The target is an HTH hxlR-type domain-containing protein from Pseudomonadota.

Target sequence: MKEVGKSARGSSTGKPIMVLFDVLGERWSLRILWELSQTRLNFRGLQEKCGNISPTVLNKRLKQFRALNFIDHNSEGYGYTEFGKQLSCHLLALESWANQWAKNQAEGQND

Starting antibody Fv, numbered sequentially along each chain: VH: QITLKESGPTLVKPTQTLTLTCTVSGFSLTLASVHWIRQPPGKALEWLGVIYPAGQTSYNAAFMSRLTITKDNSKNQVVLTMNNMDPVDTATYYCARTKLFILEFDYWGQGTLVTVSS VL: DIQMTQSPSSLSASVGDRVTITCKASQDIDDQLAWYQQKPGKAPKLLIYDATKRYTGVPDRFSGSGYGTDFTFTISSLQPEDIATYFCQQDDIQPWTFGQGTKLEIK

Folding the sequences together gives this model.
Amino acid sequence: MKEVGKSARGSSTGKPIMVLFDVLGERWSLRILWELSQTRLNFRGLQEKCGNISPTVLNKRLKQFRALNFIDHNSEGYGYTEFGKQLSCHLLALESWANQWAKNQAEGQND
Amino acid sequence: QITLKESGPTLVKPTQTLTLTCTVSGFSLTLASVHWIRQPPGKALEWLGVIYPAGQTSYNAAFMSRLTITKDNSKNQVVLTMNNMDPVDTATYYCARTKLFILEFDYWGQGTLVTVSS
Amino acid sequence: DIQMTQSPSSLSASVGDRVTITCKASQDIDDQLAWYQQKPGKAPKLLIYDATKRYTGVPDRFSGSGYGTDFTFTISSLQPEDIATYFCQQDDIQPWTFGQGTKLEIK
Repeated sequence: MKEVGKSARGSSTGKPIMVLFDVLGERWSLRILWELSQTRLNFRGLQEKCGNISPTVLNKRLKQFRALNFIDHNSEGYGYTEFGKQLSCHLLALESWANQWAKNQAEGQND
Repeated sequence: QITLKESGPTLVKPTQTLTLTCTVSGFSLTLASVHWIRQPPGKALEWLGVIYPAGQTSYNAAFMSRLTITKDNSKNQVVLTMNNMDPVDTATYYCARTKLFILEFDYWGQGTLVTVSS
Repeated sequence: DIQMTQSPSSLSASVGDRVTITCKASQDIDDQLAWYQQKPGKAPKLLIYDATKRYTGVPDRFSGSGYGTDFTFTISSLQPEDIATYFCQQDDIQPWTFGQGTKLEIK
């Protein structure tokens, strides 16, 4: 599994985008970040939204995101920091692109 | 070898501004967060704040009105500025790091005692 | 803020003894707890993180347990070099907070 300063993928090359890809590319990472873009959630709330994510995996992802200052934890649960909201905006833009992509696929099949 | 070392004045008068510098070696400030933590004599350690690799800061609300943390990645320096010092601010001040993906303080400086008195 | 209450504040034990120090959080912090060792005049040293995991290079005699609010740090067989102050720290919710420390002395 991934360690700070070491990676089985691209983060060892030192490019920031590759570090980000390694983090986001881990199982459940993008789903958790998407759910937190809607509202703050405690651990149990995240488990419910994510379905069958194991507590061990969820805990690990949350610790990584907190160490990167993407999210924090308070009495209302986990949520984006002000810094992390910038990332959240990019994820929402990607969602919009994905929705348009899905519409294009459906319309193309009518031929 | 990973090191952190605090430097600055050891005696400060009430109302003056304290400036401490943490000089780091053996790691990059772009790959670790640096925290400031203090210990008043005979009391528990108190977390003051952090500066993250990308330069964002977070401060303990009890101190945030008079606390600023900055850094210079090329000089390997993290600077604590604390305004309006009071005798109750007498403490040993430490800098400590957390790696990019961890929350624990794996390396600490030796600490510097700052005394605030007339 | 999450308060960390550590017990005892000091203790004396003999070489070879089993030593136990406890730390209680004022609210549930899951496993977000670390234990540090600090010898006089020296920098603190991380021993245990995530309540139970030994940091790299830490001898097997040091261990941690607990979850939620109640945590225990154990030295299974006390050695002369273990004279130090030990303290816990939570990293669940900022501000990070620390126990007041336990001063360990050898008889």

Nothing here is measured in a lab: every structure and outcome is a computed prediction.

What happens to binding if we go with VH L103S/VL D50P? At the start, VH L103 rests against target R66 and A67, and VL D50 forms a salt bridge with target K63. Predicted binding gets far weaker, so we keep the starting design. The variant cannot be placed reliably on the target, leaving no new contacts to read. Lost packing, lost charge or a proline straining its loop could each be responsible.

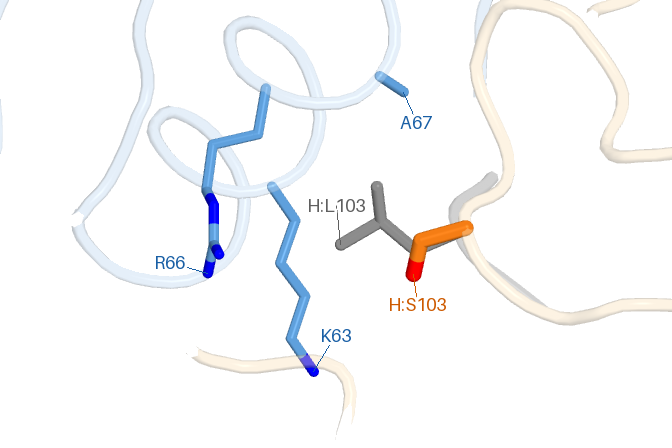
VH L103S near target K63, R66 and A67, with the old side chain gray, the new one orange and target residues blue. Each close-up shows one of several predicted models, with close polar atoms joined by dashes; the text follows the consensus of the predictions, so the two can differ.

Is the VL Q32N variant going to bind the target worse? The glutamine, in CDR-L1, only grazes target N59, K63 and R66. No, it is predicted to bind better, and it becomes the best design so far. The asparagine hydrogen-bonds to target K63 and R66. Nearby, VL D31 gains a hydrogen bond to target N59, while VL D50 and D92 settle against target K63 and H73, respectively. The same amide on a shorter side chain probably fits this polar patch more closely.

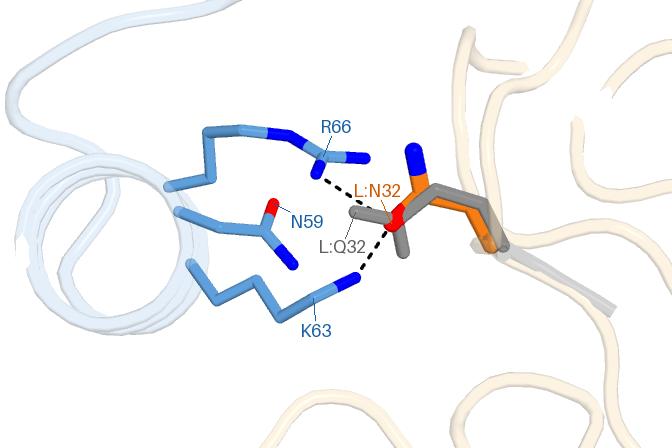
VL Q32N beside target N59, K63 and R66.

What would you expect VH F101L/VL D30L to do to binding, if anything? VH F101 lies against target V23 and L68, while VL D30 hardly reaches target Y78. The pair is predicted to strengthen it, and both substitutions carry forward. VH L101 keeps the old partners and adds target M1 and K2, and VL L30 meets target F43. VH A54 also picks up target F83, and VL D92 trades its packing against target H73 for a backbone hydrogen bond. Leucine plausibly suits an aromatic neighbor better than aspartate does, but either substitution could be behind the gain.

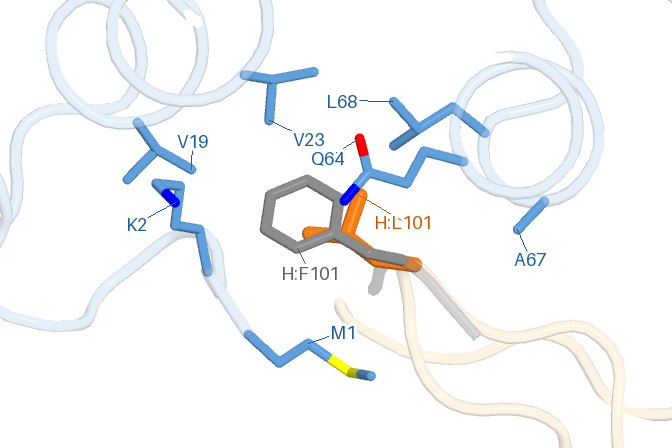
VH F101L among target M1, K2, V19, V23, Q64, A67 and L68.

How would binding shift if the binder took on VH L100F/L101V? In this CDR-H3 stretch, VH L100 currently touches target E3, V4 and L68, and VH L101 touches target M1, K2, V23 and L68. It is predicted to weaken, so both leucines stay. The phenylalanine contacts target V19 and L68, while the valine retains only L68. Shape seems to matter on this nonpolar patch: valine may be too short, or phenylalanine too bulky.

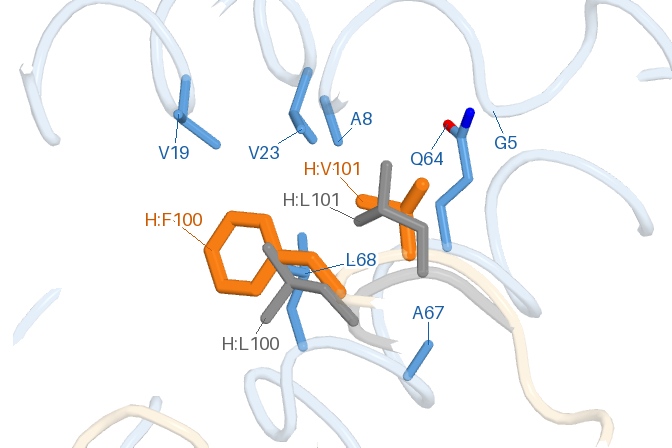
VH L100F/L101V with target residues including V19, V23 and L68.

VH Y52, in CDR-H2, leans on target N69, so what happens if we go with VH Y52R? Computed binding gets much weaker, and the tyrosine stays. The arginine still touches target N69 and even hydrogen-bonds to it, but VH L101 loses target V23. A flexible, charged side chain is probably a poor replacement for a flat ring here, even with a hydrogen bond added.

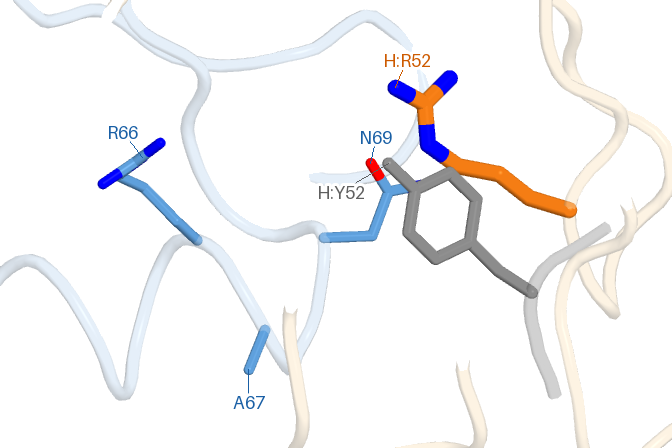
VH Y52R near target R66, A67 and N69.

Is the VH I102E/VL D91Y variant going to bind worse? VH I102 touches target M1, and VL D91 makes a backbone hydrogen bond with target R66. No, the prediction is better, making this the best design so far. VL Y91 keeps the backbone bond, and VH E102 only brushes target A67. These contacts do not explain the gain, and the trial does not separate the two substitutions.

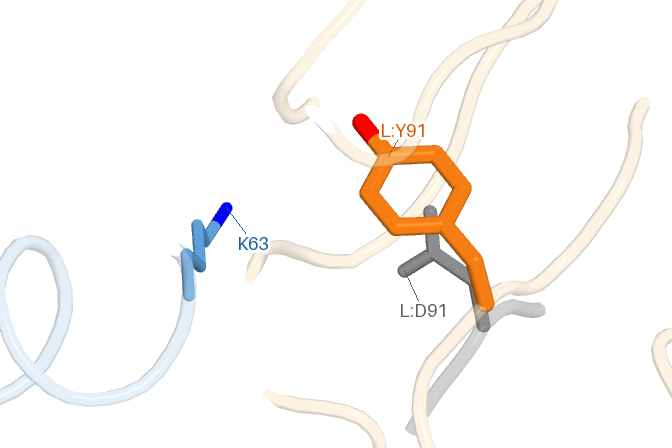
VL D91Y beside target K63.

What do you expect from VH Y52L/Q56S, given that the tyrosine sits against target N69 and the glutamine against target F83? Binding is predicted to weaken, and neither is kept. The leucine still meets target N69, but the serine leaves F83 and just skims N69. The cost may come from losing the aromatic ring, from losing the contact with target F83, or from both.

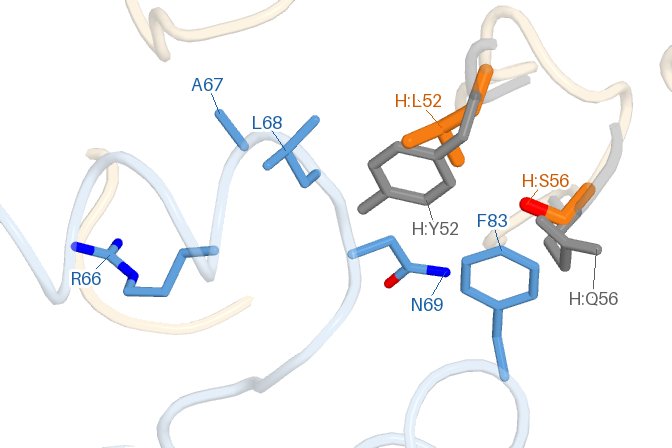
VH Y52L/Q56S with target R66, A67, L68, N69 and F83.

How would binding shift with VH Q56P/E102G? The glutamine rests on target F83, and the glutamate has only a glancing contact with target A67. It is predicted to stay about level, so the best design so far stands. Proline keeps the contact with target F83, and glycine remains at the fringe of A67. Proline's nonpolar ring can apparently stand in for glutamine, and the glutamate side chain seems to add little.

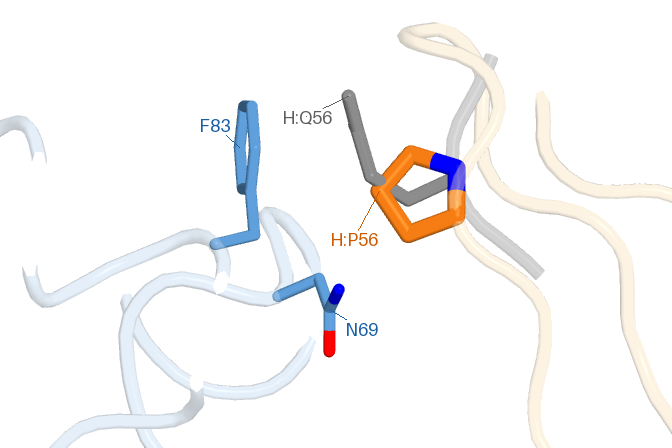
VH Q56P near target N69 and F83.

What happens if we go with VH E102S/VL I93F? VH E102 grazes target A67, while VL I93, in CDR-L3, lies along target H73 and N74. Nothing much happens to predicted binding, and the pair is set aside. The serine is as marginal as the glutamate, and the phenylalanine keeps the isoleucine's partners while adding target S75. Extending a nonpolar ring toward a small polar residue may simply offer little.

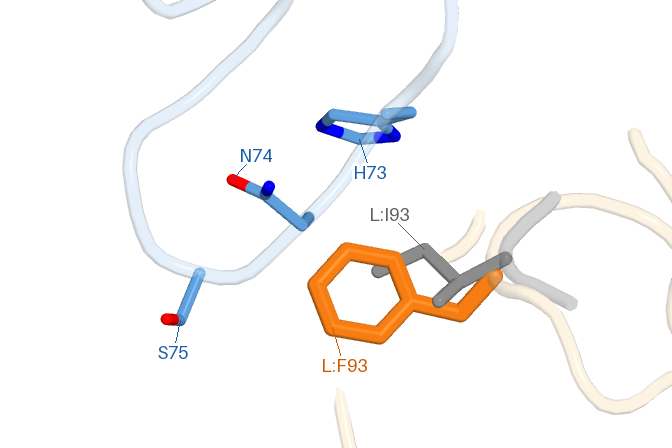
VL I93F alongside target H73, N74 and S75.

Is VH Y52F, which removes the hydroxyl from the ring touching target N69, going to bind worse? No, it is predicted to bind about equally, and we stay with tyrosine. Phenylalanine sits against target N69 too. Taken with the arginine and leucine trials, this suggests that the aromatic ring matters and the hydroxyl is dispensable.

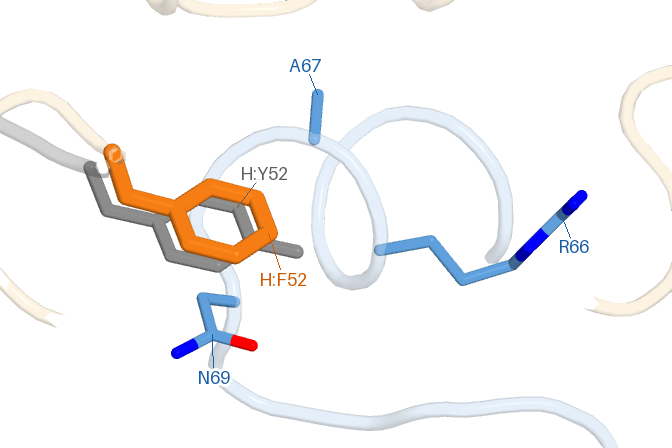
VH Y52F near target R66, A67 and N69.

What would you expect VH L103Y/VL D31S to do? The leucine nestles against target K63, R66 and A67, and the aspartate has a hydrogen bond to target N59 and a salt bridge to K63. The pair is expected to weaken binding greatly, and it is dropped. The tyrosine keeps the leucine's partners and hydrogen-bonds to the backbone of target R66, while the serine holds target N59 but loses the salt bridge.

The binder also shifts on the target. VH E102 and E104 now form salt bridges with target K63, VL D50 loses its packing there, and VL N32 swaps its hydrogen bond to target R66 for one to N59. The larger ring, the missing charge or both probably upset an arrangement that the new bonds cannot replace.

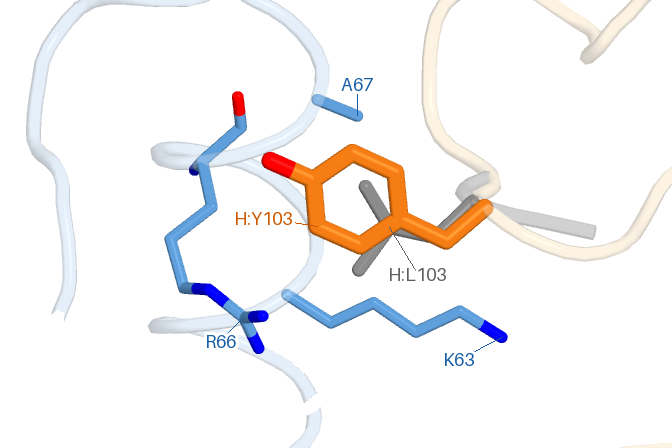
VH L103Y with target K63, R66 and A67.

How would binding shift if VH Q56P alone replaced the glutamine lying on target F83? By the prediction it would hardly move, so glutamine stays. Proline contacts the same target ring, which suggests that this position supplies packing and has little need of an amide.

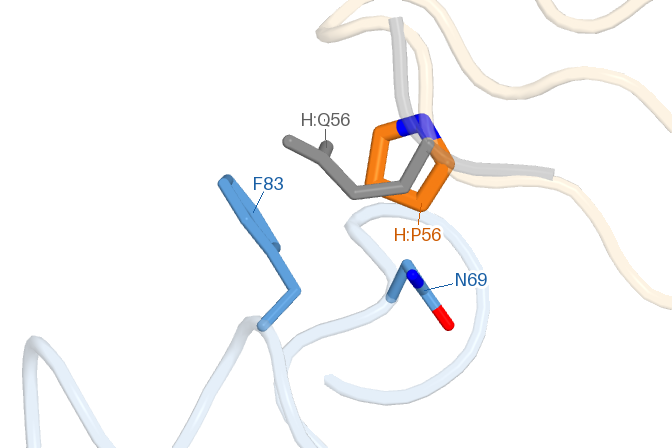
VH Q56P beside target N69 and F83.

What happens with VH S33Y/VL T56L? VH S33, in CDR-H1, only just reaches target A67, and VL T56, in CDR-L2, does the same with target V4. Modelled binding gets far weaker, and neither substitution is kept. The tyrosine presses on target A67 and hydrogen-bonds to its backbone, while the leucine finds no consistent partner. The binder moves, and VH A54 loses target F83. A large ring in a serine's space may force that movement, though a cost from the VL substitution cannot be excluded.

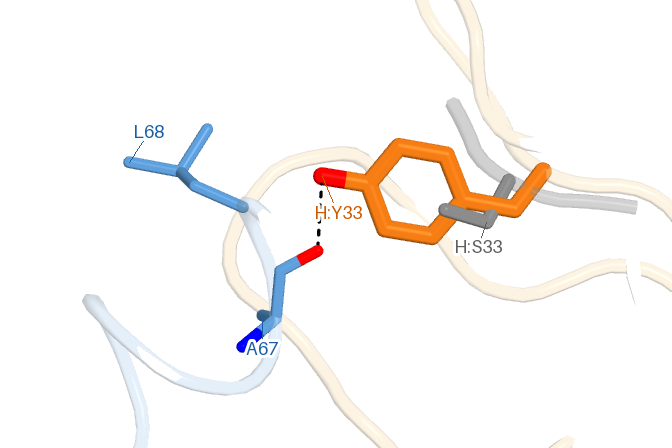
VH S33Y near target A67 and L68.

Is VH Q56P/E102K going to bind worse? It replaces the glutamine on target F83 and reverses the charge at the edge of target A67. No, predicted binding is about the same, and the best design so far is unchanged. Proline again meets target F83, and lysine scarcely touches A67. Since proline alone is neutral, the charge at VH 102 appears unimportant.

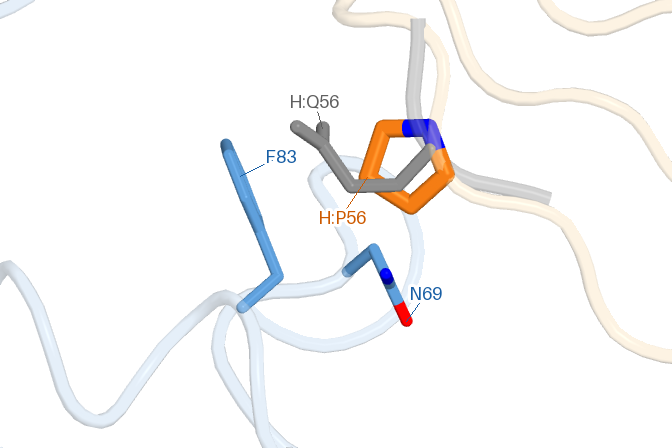
VH Q56P with target N69 and F83.

What, if anything, would you expect of VH Q56P/VL K53D? The glutamine contacts target F83, while the lysine has no lasting contact with the target. The prediction shows little effect, and the pair is not adopted. Proline keeps target F83, and the aspartate finds no stable partner either, probably explaining why this charge reversal is tolerated.

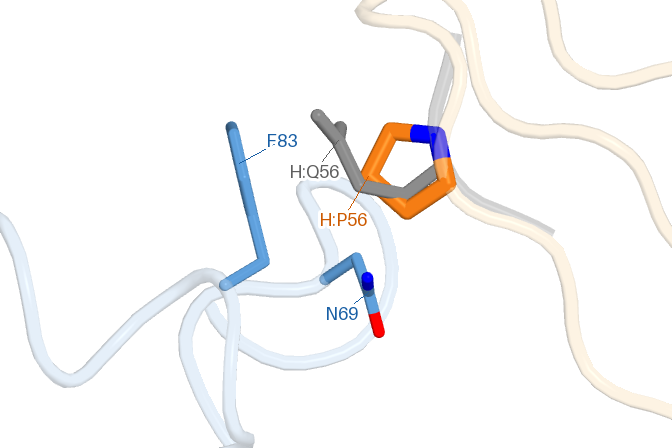
VH Q56P shown with target N69 and F83.

The best design overall carries VH F101L/I102E and VL D30L/Q32N/D91Y. It is predicted to bind far better than the start, with a confidently modelled interface.

Final sequence: VH: QITLKESGPTLVKPTQTLTLTCTVSGFSLTLASVHWIRQPPGKALEWLGVIYPAGQTSYNAAFMSRLTITKDNSKNQVVLTMNNMDPVDTATYYCARTKLLELEFDYWGQGTLVTVSS VL: DIQMTQSPSSLSASVGDRVTITCKASQDILDNLAWYQQKPGKAPKLLIYDATKRYTGVPDRFSGSGYGTDFTFTISSLQPEDIATYFCQQYDIQPWTFGQGTKLEIK

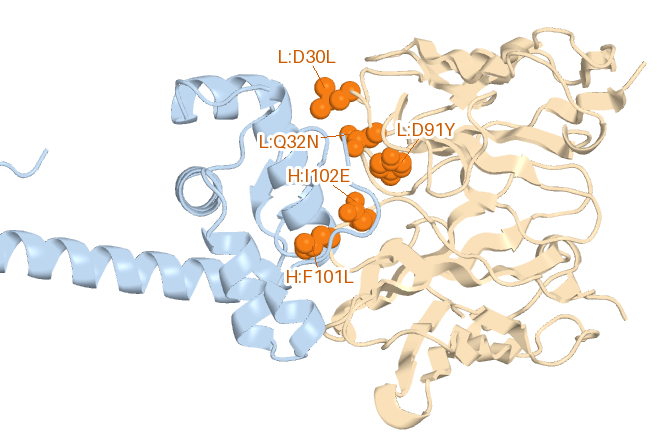
The whole final complex, with the target pale blue, the binder pale orange and side chains that differ from the start as orange spheres.

Around target N59, K63 and R66, the predictions favor short polar and acidic side chains. VL N32 hydrogen-bonds to target K63 and R66, VL D31 and D50 form salt bridges with K63, and VL D31 also bonds to target N59. VL Y91 and D92 add backbone hydrogen bonds with target R66, while VL D92 and I93 engage target H73.

For packing, they favor leucines: VH L100 and L101 around target L68, VH L103 against target K63, R66 and A67, and VL L30 on target F43, although each was tested alongside another substitution. They also favor tyrosine or phenylalanine at VH 52 against target N69, and accept glutamine or proline at VH 56 on target F83. VH 102 and VL 53 tolerate either charge.

The substitutions to avoid, on these predictions, are those that remove the ring at VH 52 and, with the caution that paired trials require, those that give up the acids facing target K63, resize the CDR-H3 leucines or add bulk at VH 33. An extra hydrogen bond does not appear to make up for disturbing the surrounding fit.